The target is a YraN family protein from a Bacteroidota bacterium.

Target sequence: MGPYGEALAAAYLRTQGYRLLFQNWRSGPHEIDLIAWHQGELAFIEVRTVSAHAPSPPETSIGPSKQAALHRAIQHFLQENPAYSALPARIDIVAIRLTHPPEVVLLPDAFR

Starting antibody Fv, numbered sequentially along each chain: VH: QVQLQQSGADLVRPGASVKLSCTASGFTSTFYYMHWVKQRPEQGLEWIGRILPANGDIKYAPKFQDKATLTADTSSNTAYLQLSSLTSEDTAVYYCGRVLSKKSWGQGTTLTVSS VL: DIVMTQSQKLMSTSVGDRVSITCKASQIVGDFVAWYQQKPGQSPKPLIYLADDRNTGVPDRFTGSGSGTDFTLTINNVQSDDLADYFCLQMKTDPLTFGAGTKLELK

Structure prediction before any mutation:
Amino acid sequence: MGPYGEALAAAYLRTQGYRLLFQNWRSGPHEIDLIAWHQGELAFIEVRTVSAHAPSPPETSIGPSKQAALHRAIQHFLQENPAYSALPARIDIVAIRLTHPPEVVLLPDAFR
Amino acid sequence: QVQLQQSGADLVRPGASVKLSCTASGFTSTFYYMHWVKQRPEQGLEWIGRILPANGDIKYAPKFQDKATLTADTSSNTAYLQLSSLTSEDTAVYYCGRVLSKKSWGQGTTLTVSS
Amino acid sequence: DIVMTQSQKLMSTSVGDRVSITCKASQIVGDFVAWYQQKPGQSPKPLIYLADDRNTGVPDRFTGSGSGTDFTLTINNVQSDDLADYFCLQMKTDPLTFGAGTKLELK
């Protein structure tokens, strides 16, 4: 899904008052889908898509390996962008069920 | 919430070294830096540097490059500030903080360097 | 190093007054400025971050404004509990640097 899901998430987040700072940030092996400012925090956003008939809600928690990879990507982002290193930060999930129309669920501060 | 507990006040002689500690309790993420700040009444607040405990990334303010050494022990959630070759100019309160802009800092450690 | 200048070292005021504490950066720092309150014997407490975002629990009579190089902390309807030192901090560029502080006291 990639580009379609991320574009949908970005559009949705703007309607929710997020100020997008980076989209598809990449550095070496590290990737972060979206980075935004929202409600006084730097939000690192993971976008997830699931099929329309998936048995569980799209907001299902991310497994430990993916969480660790995201944490390492965030660490690297802060090393390269030190202006953000002393700001409050959180991880959000935007989960998209590919129904017609798509269902979008925003989970702020989804895990740490 | 993260709470930061700093080591107690210390009185040391000039020329010695000292190691101050800052222990985080509660939930901590692997992407938060620990920052250190020095405060003297006449000189105000001075940023010493930061360390990312998860991978050991460190940045020092140039003024403290040869004075301070930052280390961390992830198993105990403790960060350390070591100060070497102490002089009266090192007499100060030293604070730690994870998010300087939003969360409270540690309670501070008073260091007195006196002959 | 970016110098953060608070031109007023001491401000005398009365309960109910409006005061403005200024902070000027020697280089453009965008919105990467925070404001702190410190009372005697206590660690600094963050009030405002990213120039104008109020921390949770900070009364709305505290307002941050400015961008680029010129920043202001405004306290409306000053209360006796607001008597403290106030510092700005820039976080745009290493090393992080603080203003020298402004002490607010009652007349």

All structures and changes in binding described here are computed predictions, not measurements.

## Trial 1

Light F32P with light D53N is predicted to be severely damaging. Light F32 lies against target A83, Y84 and L87, and light D53 hydrogen-bonds to target W37. Proline removes an aromatic face and constrains the backbone, while asparagine removes a charge, but the variant has no reliable pose to show which matters.

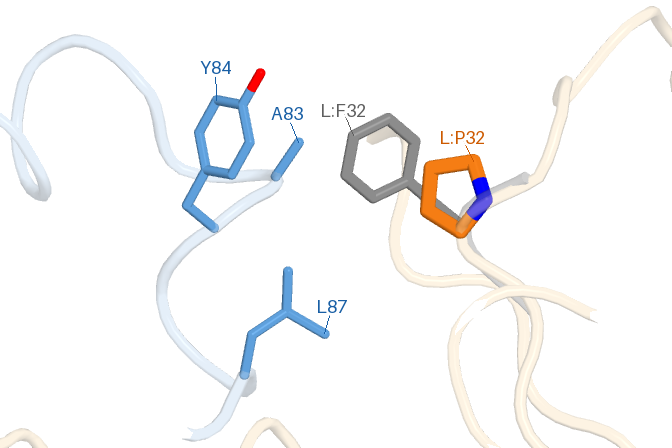
Light F32P laid onto the earlier pose near target A83, Y84 and L87, with the old side chain gray, the new one orange and target residues blue. Throughout, dashed lines are the polar contacts of just the one model drawn; a bond that most other predictions lack is treated as absent in the text.

## Trial 2

Heavy F31I, Y32N and S101G are predicted to be tolerated, with little net change. Isoleucine keeps the contacts with target I74 and I91, and asparagine preserves the hydrogen bond to the target A89 backbone. Glycine gives up serine's bond to the target A86 backbone. The working design remains the starting one.

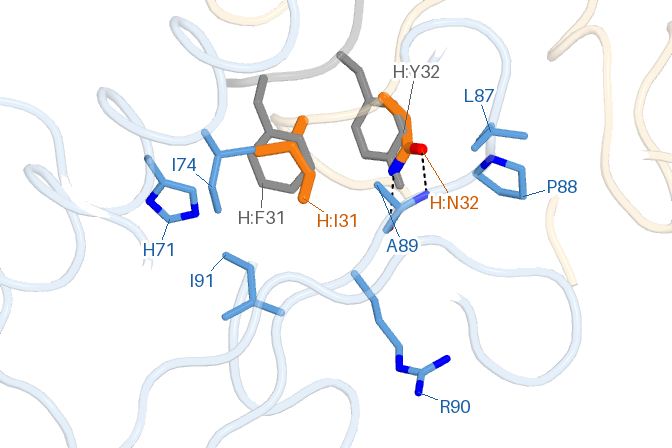
Heavy F31I and Y32N with target H71, I74, A89 and I91.

## Trial 3

With heavy N55Q, heavy L100F and light L96G, the design is predicted to bind worse. Glutamine still bonds to target Q79, but phenylalanine loses leucine's packing on target A86, and neighboring heavy V99 leaves target L87 and P88. Looser packing on this loop may explain the decline.

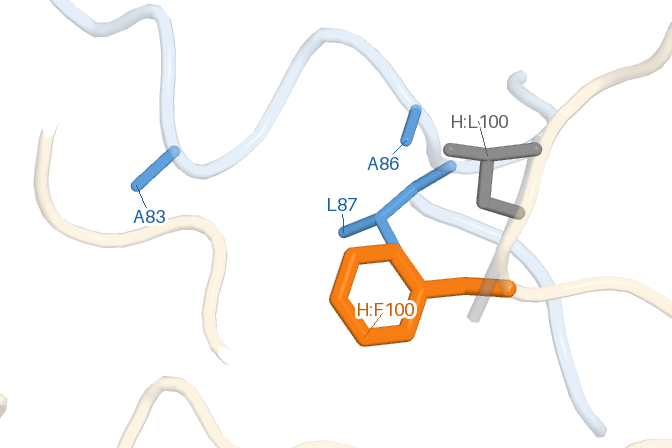
Heavy L100F near target A83, A86 and L87, with the old binder laid onto the new pose.

## Trial 4

For heavy Y33F, heavy R50I and light L50Y, the predicted effect is strongly negative. Heavy Y33 rests on target L78 and S85, heavy R50 grazes target P82 and S85, and light L50 meets target W37 and L87. Lost polar groups or added bulk could be responsible; the new pose is too uncertain to tell.

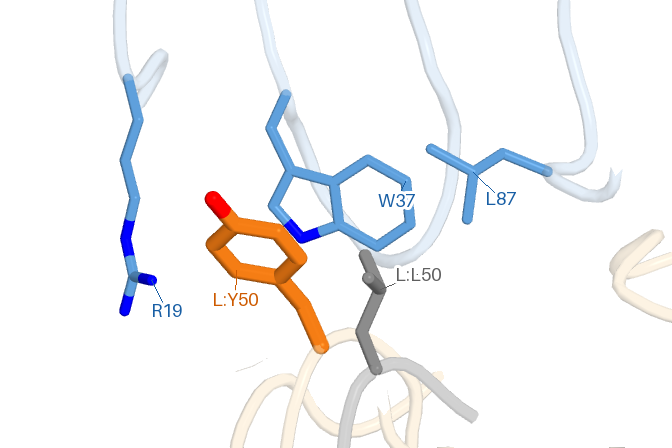
Light L50Y with target R19, W37 and L87.

## Trial 5

Heavy F27D with light Y49S and D53V is expected to reduce affinity. Aspartate stays against target R112. Serine keeps contact with target W37 but loses tyrosine's reach to G40 and P88, and valine cannot hydrogen-bond to W37. Thinner coverage of this patch is a plausible cost.

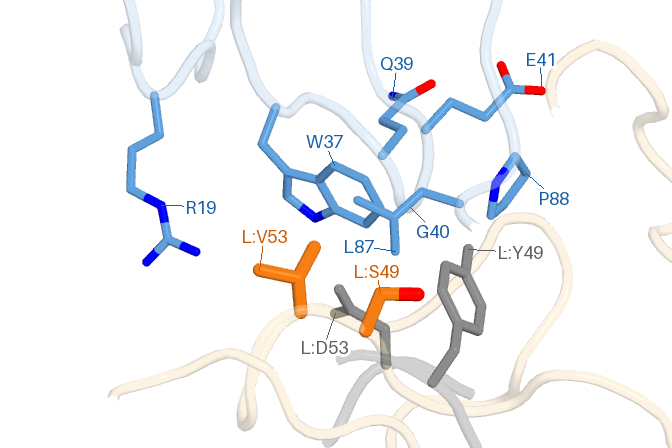
Light Y49S and D53V with target W37, G40 and P88.

## Trial 6

A design carrying heavy T30H, heavy D57H and light F32L is expected to be a weaker binder. Heavy H30 loses threonine's hydrogen bonds to target H71 and Q75, heavy H57 stays on target Q79, and light L32 no longer reaches target L87. A new salt bridge between light D31 and target R19 apparently fails to compensate.

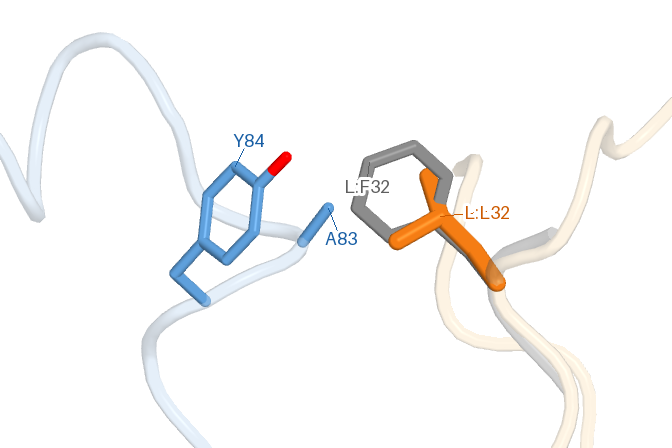
Light F32L near target A83 and Y84, with the old binder laid onto the new pose.

## Trial 7

Heavy Y33K and S101G are predicted to make binding much worse, and no dependable pose emerges. Since S101G was part of a tolerated set in trial 2, suspicion falls on lysine, which replaces the ring against target L78 and S85 with a flexible, charged chain.

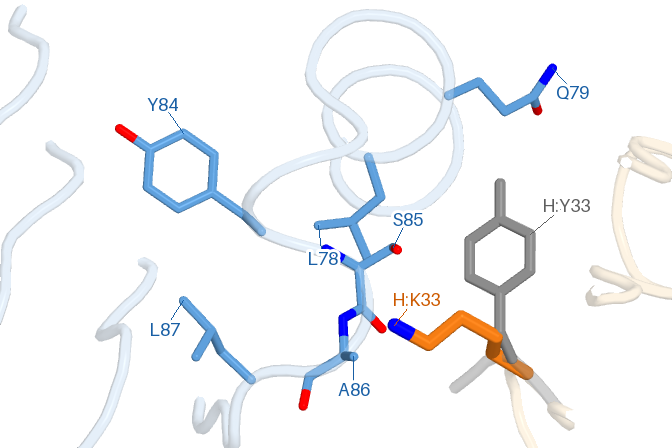
Heavy Y33K laid onto the earlier pose near target L78 and S85.

## Trial 8

The predicted effect of heavy S101Y with light Y49F and M91W is sharply negative. Heavy S101 bonds to the target A86 backbone, light Y49 covers target W37, G40 and P88, and light M91 touches target L87. Large new rings may crowd this loop, though the pose is too doubtful to confirm it.

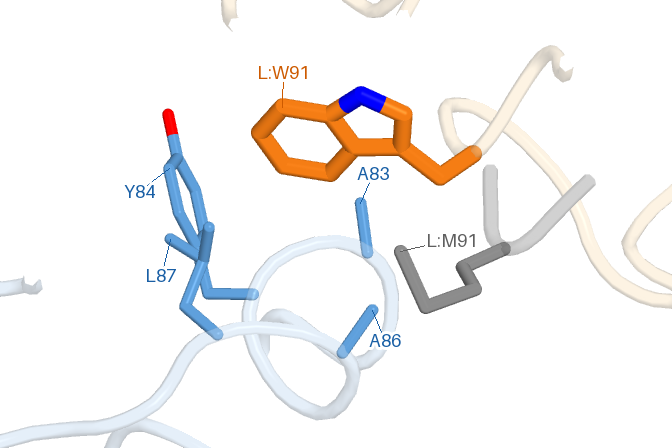
Light M91W with target A83, Y84, A86 and L87.

## Trial 9

Heavy F31I, heavy S101G and light L96M are predicted to be advantageous, and become part of the working design. Methionine settles against target A86, which leucine only brushed. Isoleucine has no lasting target contact here, and glycine loses serine's hydrogen bond. The longer nonpolar reach of light M96 may help, but the contacts explain the gain only partly.

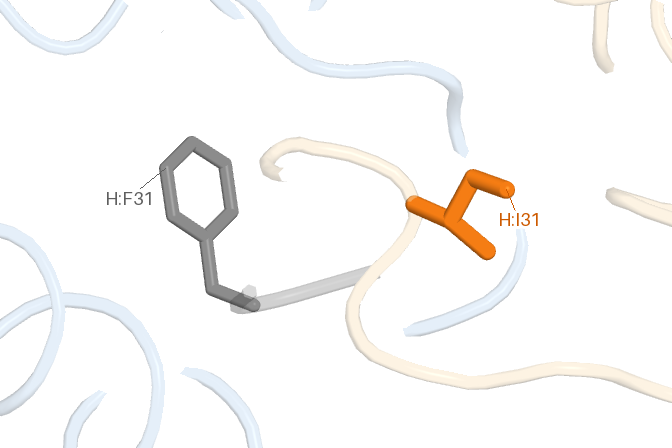
Heavy F31I with the old binder laid onto the new pose and no target residue close enough to draw.

## Trial 10

Heavy Y32N, A54G and D57Y are expected to enhance affinity, and all are carried forward. Heavy Y32, by now bonded to target H71, gives way to an asparagine that bonds to the target A89 backbone, while heavy I31 gains contact with A89 and R90. Glycine gives up only a faint touch on target Q75. Heavy Y57 lies on target Q75 and Q79 and bonds to Q79, where aspartate only made contact. A closer fit to either the strand or the helix could account for the gain.

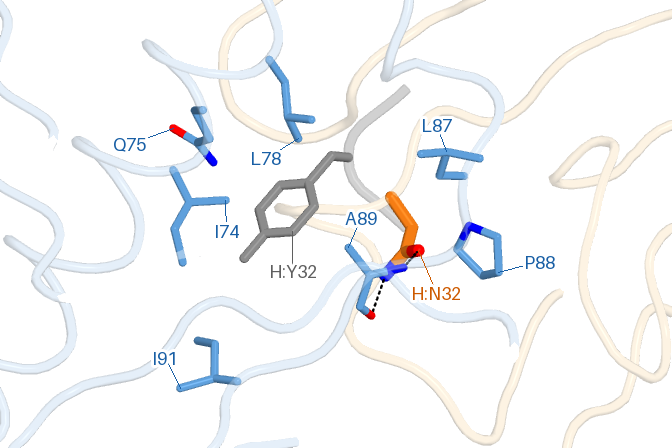
Heavy Y32N with target I74, Q75, L78 and A89.

## Trial 11

Adding heavy T30N and G101L is predicted to be damaging. Asparagine keeps the backbone bond to target Q75 but loses threonine's bond to target H71. Leucine adds packing on target A86 and L87, while heavy H35 loses its packing on target S85. More contact with the loop does not ensure a better prediction.

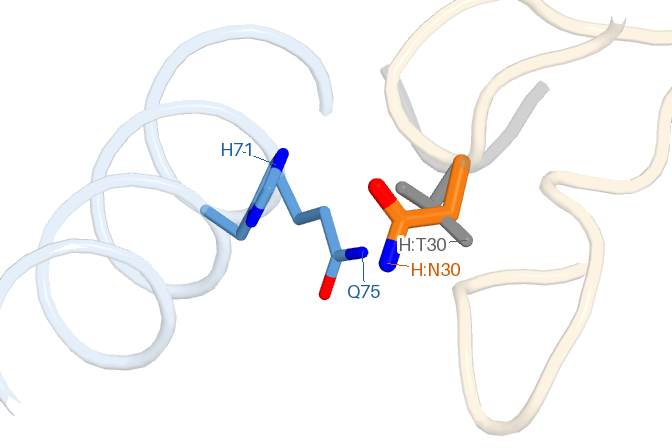
Heavy T30N with target H71 and Q75.

## Trial 12

With heavy N32F and L100Y, the design is predicted to bind worse. Phenylalanine meets target F44, L78 and A89 but cannot keep asparagine's backbone bond. Tyrosine leaves the target A86–P88 loop to bond with D109 and R112. The pose shifts and heavy I31 loses target A89 and R90, suggesting that the larger rings disturb the fit.

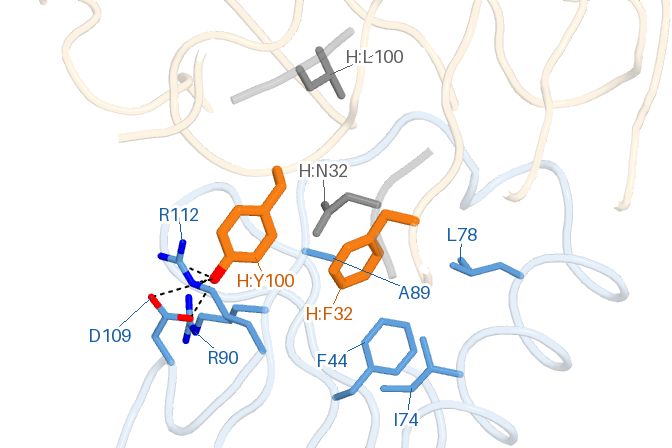
Heavy N32F and L100Y with target F44, L78, A89, D109 and R112.

## Trial 13

Heavy T30N with I31G is expected to reduce affinity greatly, leaving no trustworthy pose. Glycine removes the side chain that packs against target H71, I74, A89, R90 and I91. T30N accompanied a smaller decline in trial 11, so emptying this largely nonpolar site is the likelier cause.

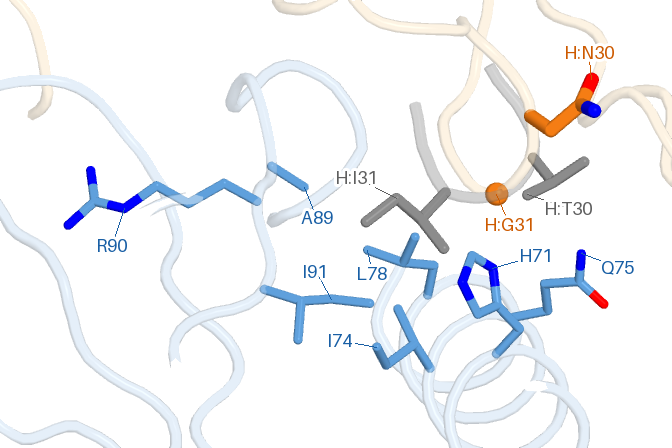
Heavy I31G and T30N laid onto the earlier pose near target H71, I74, Q75 and I91.

## Trial 14

Heavy L52V, heavy R98M and light T56S are predicted to be highly damaging. Valine still touches target Q75, and serine loses only a glancing contact with target Q39. Methionine loses arginine's packing on target P88, and light Y49 leaves target G40. These modest changes do not fully explain so large a drop.

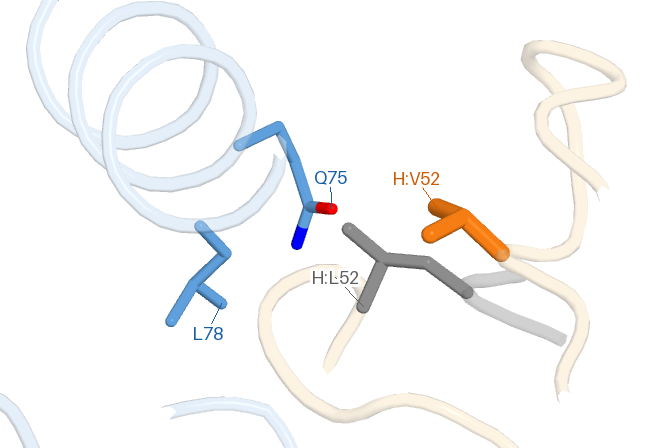
Heavy L52V with target Q75 and L78.

## Trial 15

The predicted effect of heavy Y57W and L100I is negative. Tryptophan extends to target H76 but lacks tyrosine's bond to Q79. Isoleucine packs on target P88, while heavy H35 loses its packing on target S85. The bulkier ring or the branching at heavy 100 may unsettle neighboring residues.

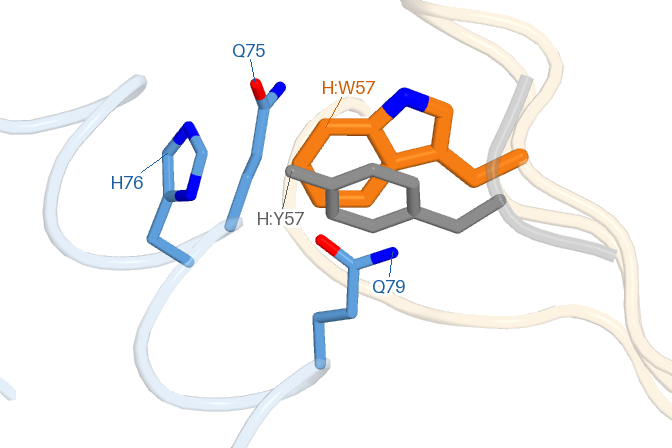
Heavy Y57W with target Q75, H76 and Q79.

## Trial 16

Heavy T28N and Y57F give what is expected to be a stronger binder, which becomes the working design. Asparagine keeps threonine's bond to the target F111 backbone, adds one to H71 and packs on F111 and R112. Phenylalanine stays against target Q79, and heavy N55 takes over the hydrogen bond to it. The hydroxyl therefore seems dispensable, and the amide at heavy 28 may help by linking the target's helix and tail.

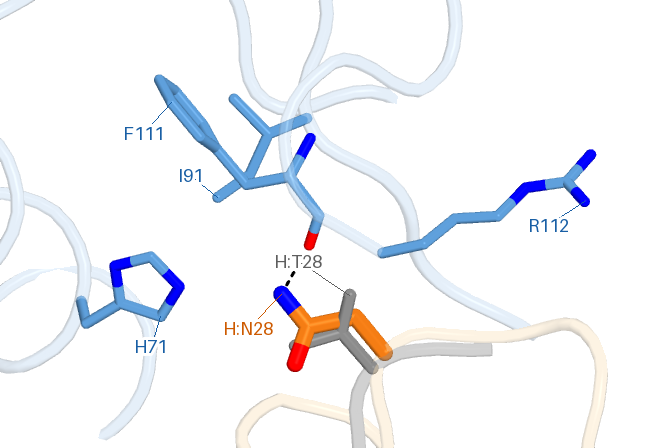
Heavy T28N with target H71, F111 and R112.

## Trial 17

With heavy G26S, L52V and G54L, the design is predicted to bind far worse and has no convincing pose. Heavy G26 sits near target R112, while heavy L52 and G54 face target Q75. Replacing glycines may strain the loops or crowd the helix, and L52V also featured in the large drop of trial 14.

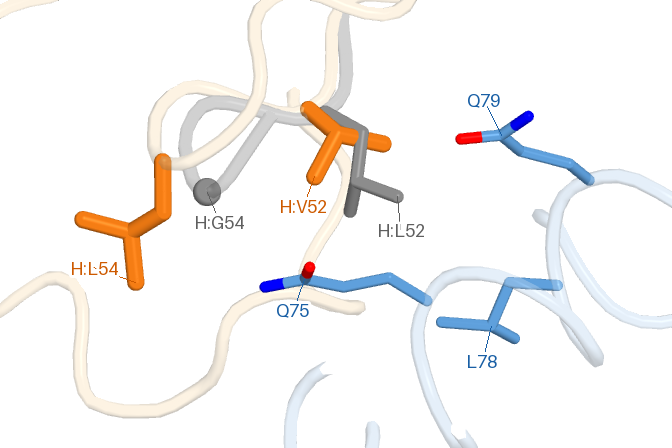
Heavy L52V and G54L laid onto the earlier pose near target Q75, L78 and Q79.

## Trial 18

Heavy H35F, heavy L100Q and light L50K are expected to reduce affinity steeply. Phenylalanine cannot make histidine's bond to the target S85 backbone. Glutamine stays on target P88 but loses the backbone pairing with A86, while lysine keeps target W37 and adds L87. Heavy Y33 also loses its bond to the target L78 backbone, so weakened backbone recognition is a likely cause.

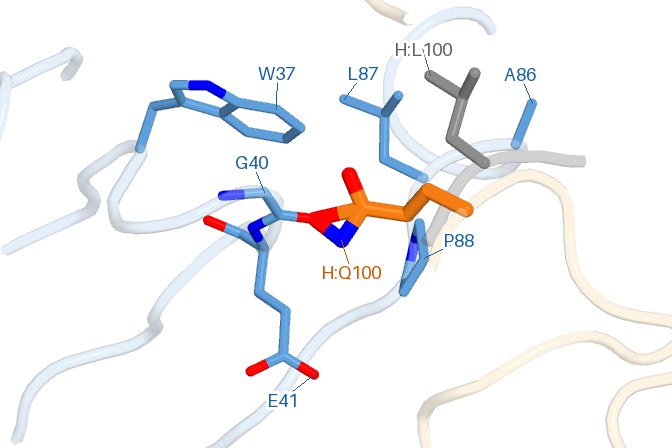
Heavy L100Q with target W37, A86, L87 and P88.

## What the target wants

The best design comes from trial 16 and is predicted to bind far better than the start, with a confidently modelled interface. It carries heavy T28N, F31I, Y32N, A54G, D57F and S101G, plus light L96M.

Final sequence: VH: QVQLQQSGADLVRPGASVKLSCTASGFNSTINYMHWVKQRPEQGLEWIGRILPGNGFIKYAPKFQDKATLTADTSSNTAYLQLSSLTSEDTAVYYCGRVLGKKSWGQGTTLTVSS VL: DIVMTQSQKLMSTSVGDRVSITCKASQIVGDFVAWYQQKPGQSPKPLIYLADDRNTGVPDRFTGSGSGTDFTLTINNVQSDDLADYFCLQMKTDPMTFGAGTKLELK

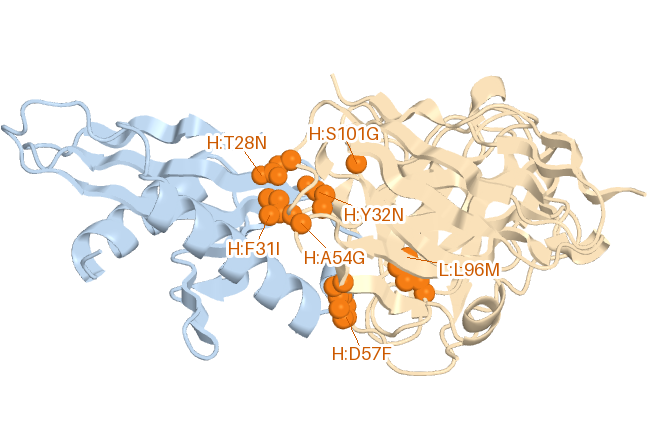
The whole final complex, with the target pale blue, the binder pale orange and side chains that differ from the start as orange spheres.

Because swaps always came in groups, individual preferences are inferences. The predictions favor hydrogen bonds to the target's exposed backbone: heavy N28 to F111, N32 to A89, Y33 to L78 and H35 to S85, with the heavy L100 backbone pairing with A86. They also favor a nonpolar side chain at heavy 31 against target I74 and I91. Along the target's Q75–Q79 helix face, they favor heavy T30, L52 and N55, glycine at heavy 54, and phenylalanine or tyrosine at heavy 57.

The favored design keeps heavy R98 on target P88, light F32 on target A83 and Y84, and light Y49 and L50 on target W37. Acidic light D52 and D53 pair with target R19.

The predictions discourage bulky additions at heavy 100 and 101, replacing heavy T30, Y33 or L52, stripping the side chain from heavy 31, and trading backbone hydrogen bonds for extra nonpolar surface.